# Mutations in a minibinder against a fibronectin type III domain

## The starting design

The starting design is an 83-residue minibinder that lays a face of beta strands against a fibronectin type III domain-containing protein from Candidatus Kentron sp. LFY. All structures and effects on binding described here are computed by prediction, not measured in a laboratory.

Target sequence: MPGPPWKYPVEPSLTAPRQGEGWITLDWKEPGDGGKVAAYKVQRREGDSENWVDVGTAIGTEITLSGQPGGKRLEFRAVAINKAGEGEPSNGVLAVL

Starting binder: LPIPAAELERIVGRFGEIRDTSVSRYMVAVMLLSKTPIDERLLRRDVRRFLRKYNLRAILQSKVMPDPDDGMDYFLFIDVLPQ

Structure prediction before any mutation:
Amino acid sequence: MPGPPWKYPVEPSLTAPRQGEGWITLDWKEPGDGGKVAAYKVQRREGDSENWVDVGTAIGTEITLSGQPGGKRLEFRAVAINKAGEGEPSNGVLAVL
Amino acid sequence: LPIPAAELERIVGRFGEIRDTSVSRYMVAVMLLSKTPIDERLLRRDVRRFLRKYNLRAILQSKVMPDPDDGMDYFLFIDVLPQ
């Protein structure tokens, strides 16, 4: 999906307004630039690992993830997808679930 | 859980030209191009039959985006649910 790159806002946009045992709700804003977004890929890593794994797809700018590991330092991020490919990731949000 | 991507592509490719397929451990994204509207009901039915064949539970989401140069882009996202 080639095309112009996506840009994210300078200020942080990914937040985690709610969480519980094994689940988390994430919320973010659409990129302020570029073409229309088809979906967002949500990724997670444990601790300071460089290994980000795909954990969900959101059509809008909010997702609730279940079945997440408990008692671990997790970090979540969102990546916009359009016909041109994947954009730069959002800020990270830290959580222990 | 790996999805049999080649079989999935044969199923969805009957509805349009596959422009991209992205596969990870639990997620598949397929981008189709079609100059005419895709029969989403039939496409989803066929994808659900595929998922049942492999005993997979998944969230199916789609997005249709007009493309002035290439007709209609149809994105299909399959998120396999954990047990």

At the center, binder M65, F75 and F77 cover a patch around target A38 and A39, while binder Q61 and D79 hydrogen-bond to the backbone of target T57. On one side, binder S24 and M27 meet the target strand carrying D54. On another, binder D67 and D73 form salt bridges with target K83.

All mutations are in the binder. Each candidate is made from, and compared with, the best design so far, called the reference.

## The target's D54 strand and alanine patch

The first candidate changes M to F at position 27, where methionine rests against target K41, D54, V55 and G56. Predicted affinity falls sharply. No reliable binding pose emerges, so the contacts offer no explanation.

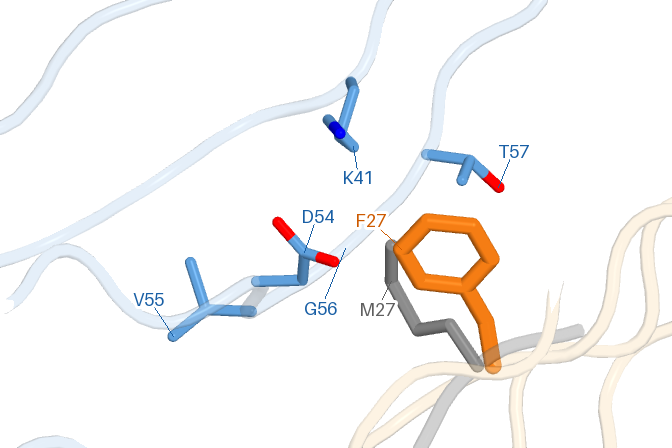
M to F at position 27 near target K41 and D54 to T57, with the old side chain gray, the new one orange and target residues blue. Throughout, dashed lines are the polar contacts of just the one model drawn; the description keeps to bonds found in a majority of the models.

Binder M65 lies along target K36, V37 and A38. With M to Q at position 65, predicted binding is essentially unchanged, and the mutation is not kept. Glutamine still touches target K36 and A38 and hydrogen-bonds to the V37 backbone, plausibly an even trade for the lost packing.

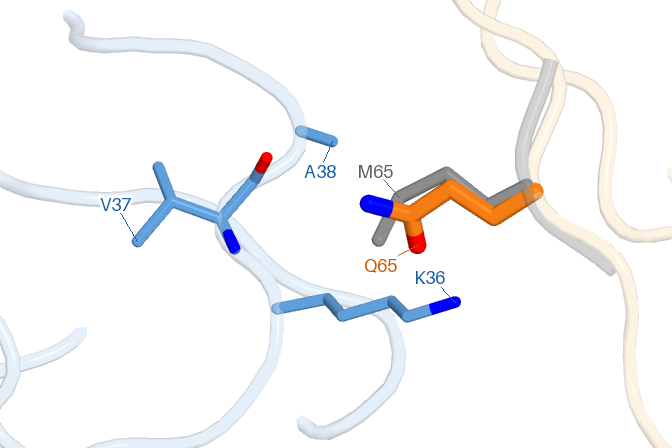
M to Q at position 65 beside target K36, V37 and A38.

F to Q at position 77 replaces a ring that covers target A39, T57 and I59. The calculation strongly disfavors it. The binder can no longer be placed with confidence, suggesting that a polar amide cannot substitute for a broad hydrophobic surface over these largely nonpolar side chains.

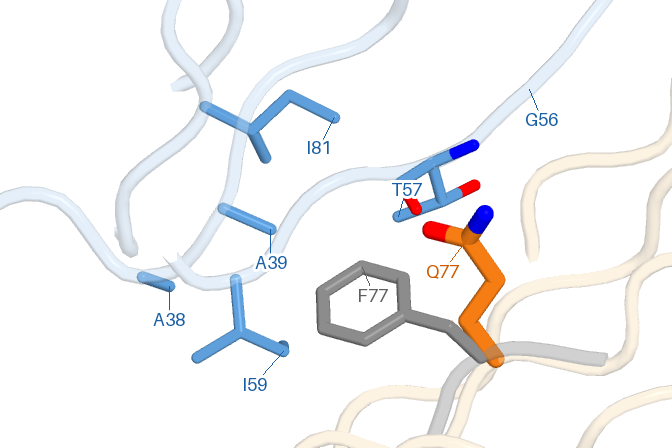
F to Q at position 77, overlaid on the earlier pose, with target A38, A39, T57 and I59.

## The K83 loop and the D54 strand

D to R at position 20 alters a residue with no steady target contact. The modelled interaction gets stronger, and this candidate becomes the reference. Arginine hydrogen-bonds to the backbone of target N82 and K83, probably because it has the reach and the donor groups that aspartate lacks.

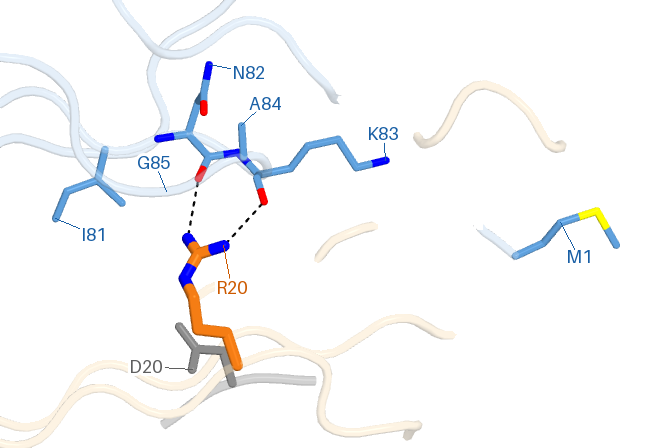
D to R at position 20 beside target I81 to G85.

M to F at position 27 returns with binder R20 present, again replacing the methionine on target K41 and D54 to G56. The candidate is predicted to bind worse. The ring retains target K41 and D54 but exchanges V55 and G56 for T57 and I81. Binder R20 moves a backbone hydrogen bond from target N82 to A84, and binder F77 picks up target I81. The rigid ring may be shifting the interface into a poorer fit.

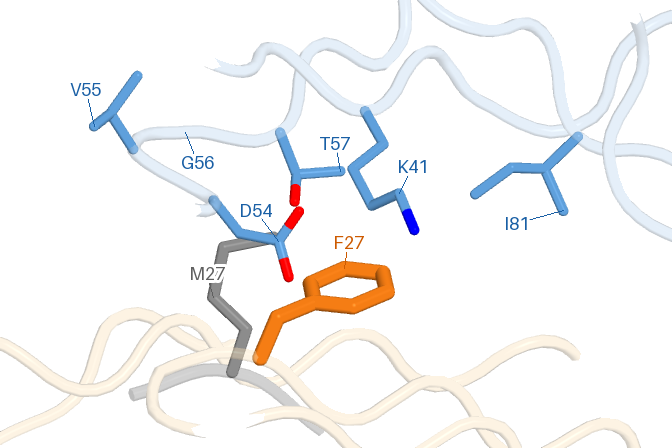
M to F at position 27 among target K41, D54 to T57 and I81.

## The flanks at D54 and K36 to A38

One candidate combines S to E at position 24, V to S at position 64 and M to Q at position 65. In the reference, the serine hydrogen-bonds to target D54, the valine has no steady contact, and the methionine lines target K36 to A38. Predicted affinity falls. Binder E24 brings its negative charge close to target D54, binder Q65 repeats its earlier contacts, and binder M27 loses target K41. Since Q65 alone is neutral in the starting design, charge repulsion or the loss of a strand-favoring valine seems a likelier cause.

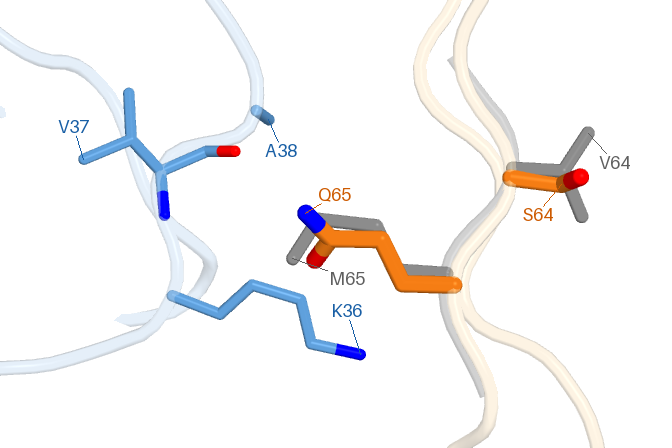
M to Q at position 65 and V to S at position 64, with target K36, V37 and A38.

M to R at position 65 puts a charge in place of the same methionine on target K36 to A38. The modelled interaction gets much weaker. Arginine bonds to the target V37 backbone, as glutamine does, but gives up target A38. Elsewhere, binder R20 loses its bond to target N82 and binder M27 gains target T57. The lost contacts, together with a positive charge beside target K36, may explain why arginine fares worse than glutamine.

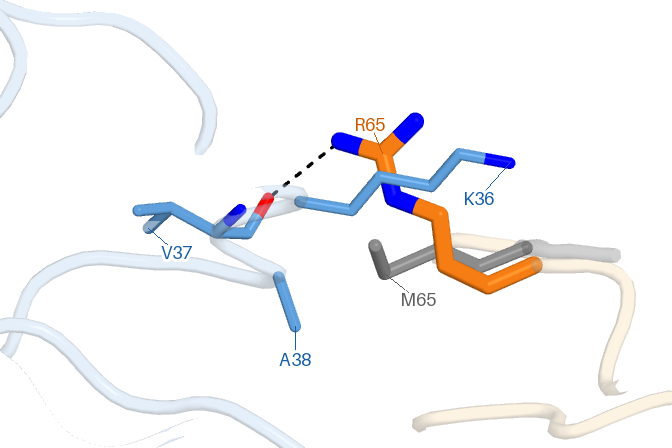
M to R at position 65 beside target K36, V37 and A38.

The next candidate carries R to L at position 20, S to E at position 24 and M to Q at position 65. The old residues contact target N82 and K83, D54, and K36 to A38, respectively. The combination is predicted to be highly damaging. Leucine only grazes target N82 and G85, glutamate again sits near target D54, and glutamine behaves as before. Losing arginine's hydrogen bonds probably adds to the repulsion, outweighing a new salt bridge from binder D70 to target K83, though the effects cannot be separated.

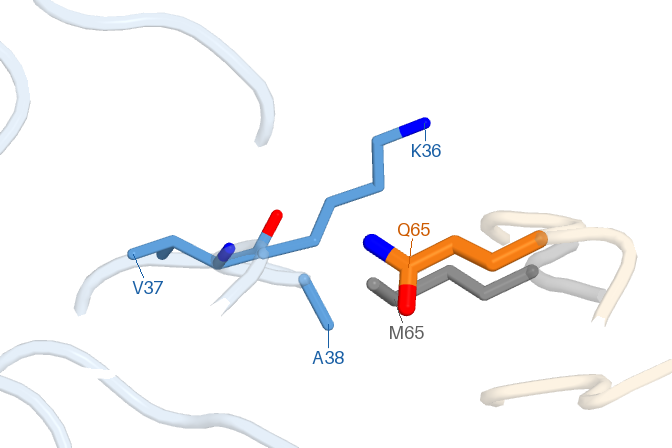
M to Q at position 65 in the combined candidate, with target K36, V37 and A38.

K to S at position 63 shortens a side chain that leans on target A38 and I59. Predicted affinity holds about level, and the reference stays. Serine gives up target I59 but touches A38 and bonds to its backbone, which may compensate. Binder S24 also gains packing against target D54.

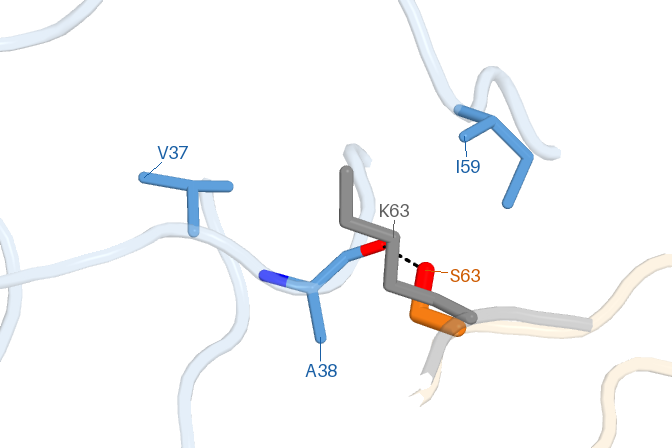
K to S at position 63 near target V37, A38 and I59.

Another candidate joins P to D at position 4, S to E at position 24 and M to F at position 27. The proline is in a loop without steady target contact, the serine bonds to target D54, and the methionine covers target K41 and D54 to G56. This set is favored by the calculation and becomes the reference, with R20 retained.

Binder D4 makes no steady contact, and binder F27 lies on target D54 to G56. Binder E24, still near a like charge, now rests on target V53 and D54 and bonds to the D54 backbone. Its strand also engages differently: binder R19 bonds to the target K83 backbone in place of R20, binder R20 forms a salt bridge with target E86, and binder S22 bonds to target D54. Binder F75 loses target N82. The rearrangement may let E24 and F27 fit together where they fare poorly apart, but no single mutation can be credited.

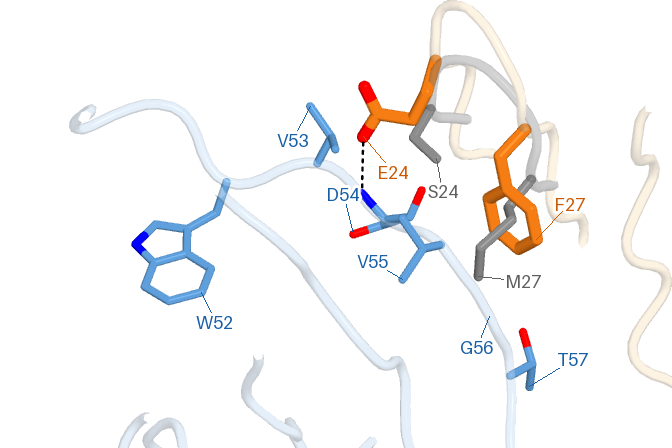
M to F at position 27 and S to E at position 24 along target W52 to T57, with the old binder overlaid on the new pose.

## The surface around T57 and I59

R to Q at position 20, E to Y at position 24 and F to R at position 77 come together. In the reference, the arginine meets target I81 and E86, the glutamate meets target V53 and D54, and the phenylalanine covers target A38, A39, T57 and I59. The candidate is predicted to bind far worse. It has no dependable pose. A charge on the nonpolar center is a plausible cause, although the other mutations may contribute.

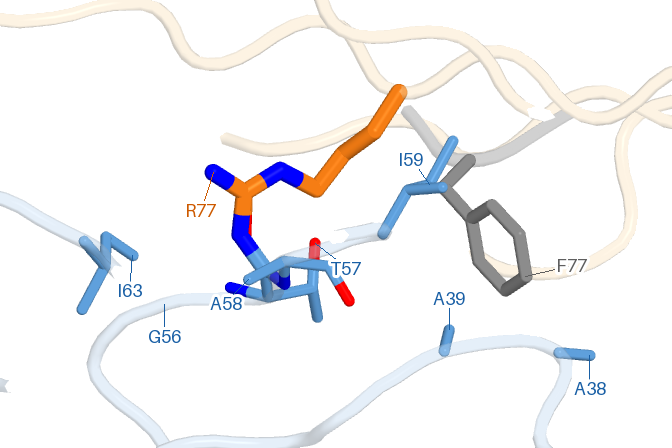
F to R at position 77 with target A38, A39, T57 and I59.

S to L at position 62 enlarges a residue that only brushes target I59. Predicted affinity falls steeply. The pose becomes uncertain, and so slight an original contact does not explain the loss. Leucine might disturb the binder's own packing.

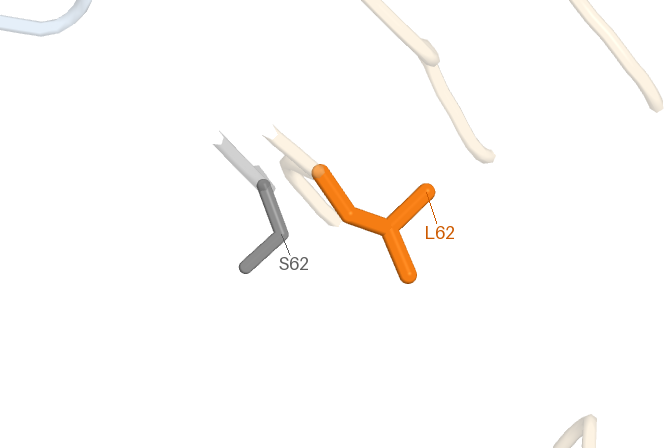
S to L at position 62, with no target residue near enough to draw.

Binder K63 now bonds to the target V37 backbone and touches target I59. K to Q at position 63 is predicted to be tolerated, with no clear gain, and is not carried forward. Glutamine bonds to the target A38 backbone and rests on target A38 and I59, apparently an equivalent arrangement.

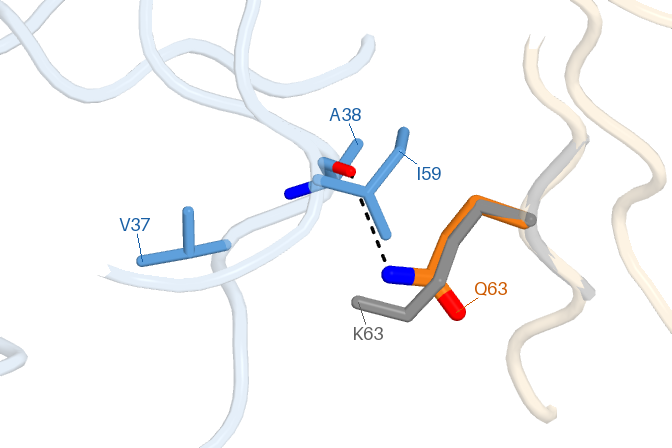
K to Q at position 63 near target V37, A38 and I59.

D to Y at position 79 removes a carboxylate that bonds to the backbone and side chain of target T57. The modelled interaction gets far weaker. No trustworthy pose is found, perhaps because bulky tyrosine cannot reproduce that compact hydrogen-bond geometry.

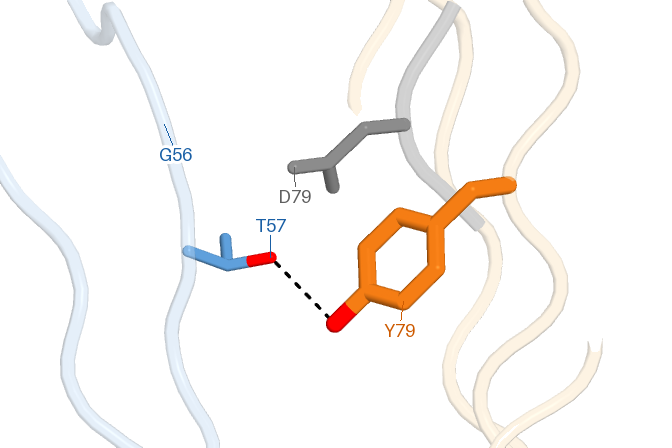
D to Y at position 79 beside target G56 and T57.

## The aromatic contacts

F to H at position 27, K to M at position 63 and F to H at position 77 are combined. The old residues meet target D54 to G56, target V37 and I59, and the target's alanine patch with T57 and I59, respectively. The calculation heavily disfavors this candidate. Its placement is unreliable. Histidine's smaller, more polar ring may cover these surfaces poorly, in line with the other replacements of F77, but the mutations are not isolated.

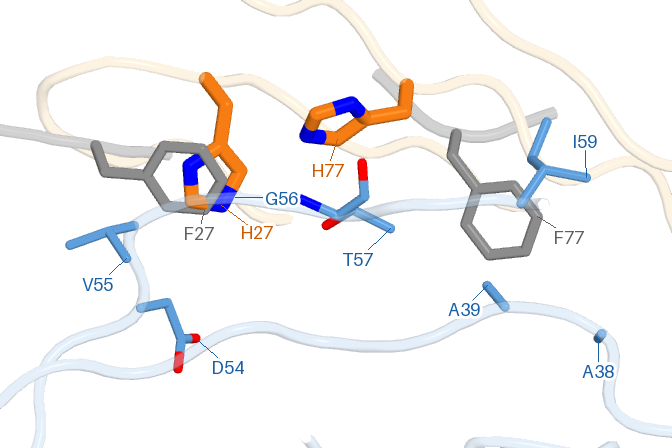
F to H at positions 77 and 27, with target A38, A39, D54 to T57 and I59.

F to G at position 27 removes the ring lying on target D54 to G56. The candidate is predicted to bind worse. Glycine makes no steady contact, and binder E24 loses its packing and backbone bond with target D54, although binder Y26 gains target R44. The ring may both cover the target strand and help seat E24.

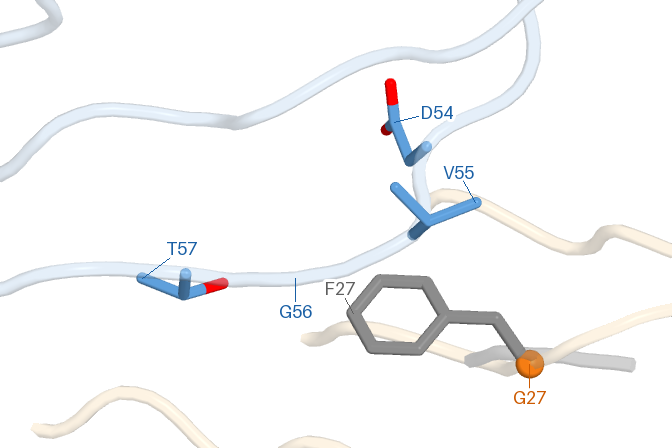
F to G at position 27 beside target D54 to T57.

## The final design and the target's preferences

The best design carries P to D at position 4, D to R at position 20, S to E at position 24 and M to F at position 27. It is predicted to bind far better than the starting design, and its interface is modelled with confidence.

Final binder: LPIDAAELERIVGRFGEIRRTSVERYFVAVMLLSKTPIDERLLRRDVRRFLRKYNLRAILQSKVMPDPDDGMDYFLFIDVLPQ

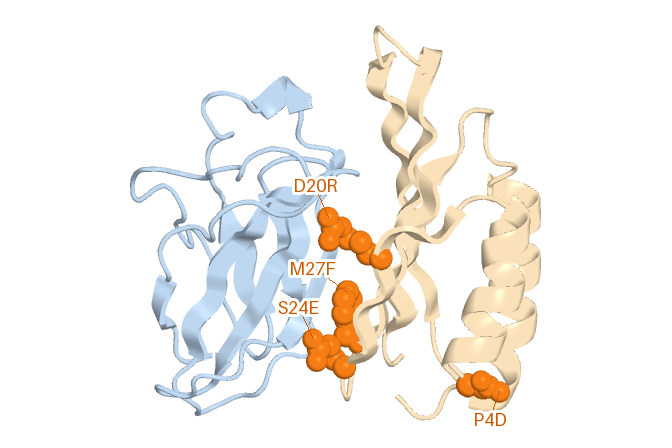
The whole final complex, with the target pale blue, the binder pale orange and the side chains that differ from the start as orange spheres.

The predictions favor a hydrophobic center bordered by hydrogen bonds to the target backbone. At the center, they prefer phenylalanine at binder position 77 over the alanine patch and a compact aspartate at 79 against target T57. Arginine at 20 reaches the target's N82 to E86 segment. Position 27 suits a substantial hydrophobic side chain, with phenylalanine favored only in the company of binder E24 and D4. Position 65 accepts uncharged methionine or glutamine touching target A38, and position 63 tolerates lysine, serine or glutamine. Binder Q61, F75 and the acidic D67 and D73 keep their main contacts, but their importance is untested.

The predictions disfavor polar or charged replacements at 77, tyrosine at 79, leucine at 62, arginine at 65 and glycine at 27. Glutamate at 24 appears in a favored design only where it also bonds to the target D54 backbone, so positions 24 and 27 are best evaluated together.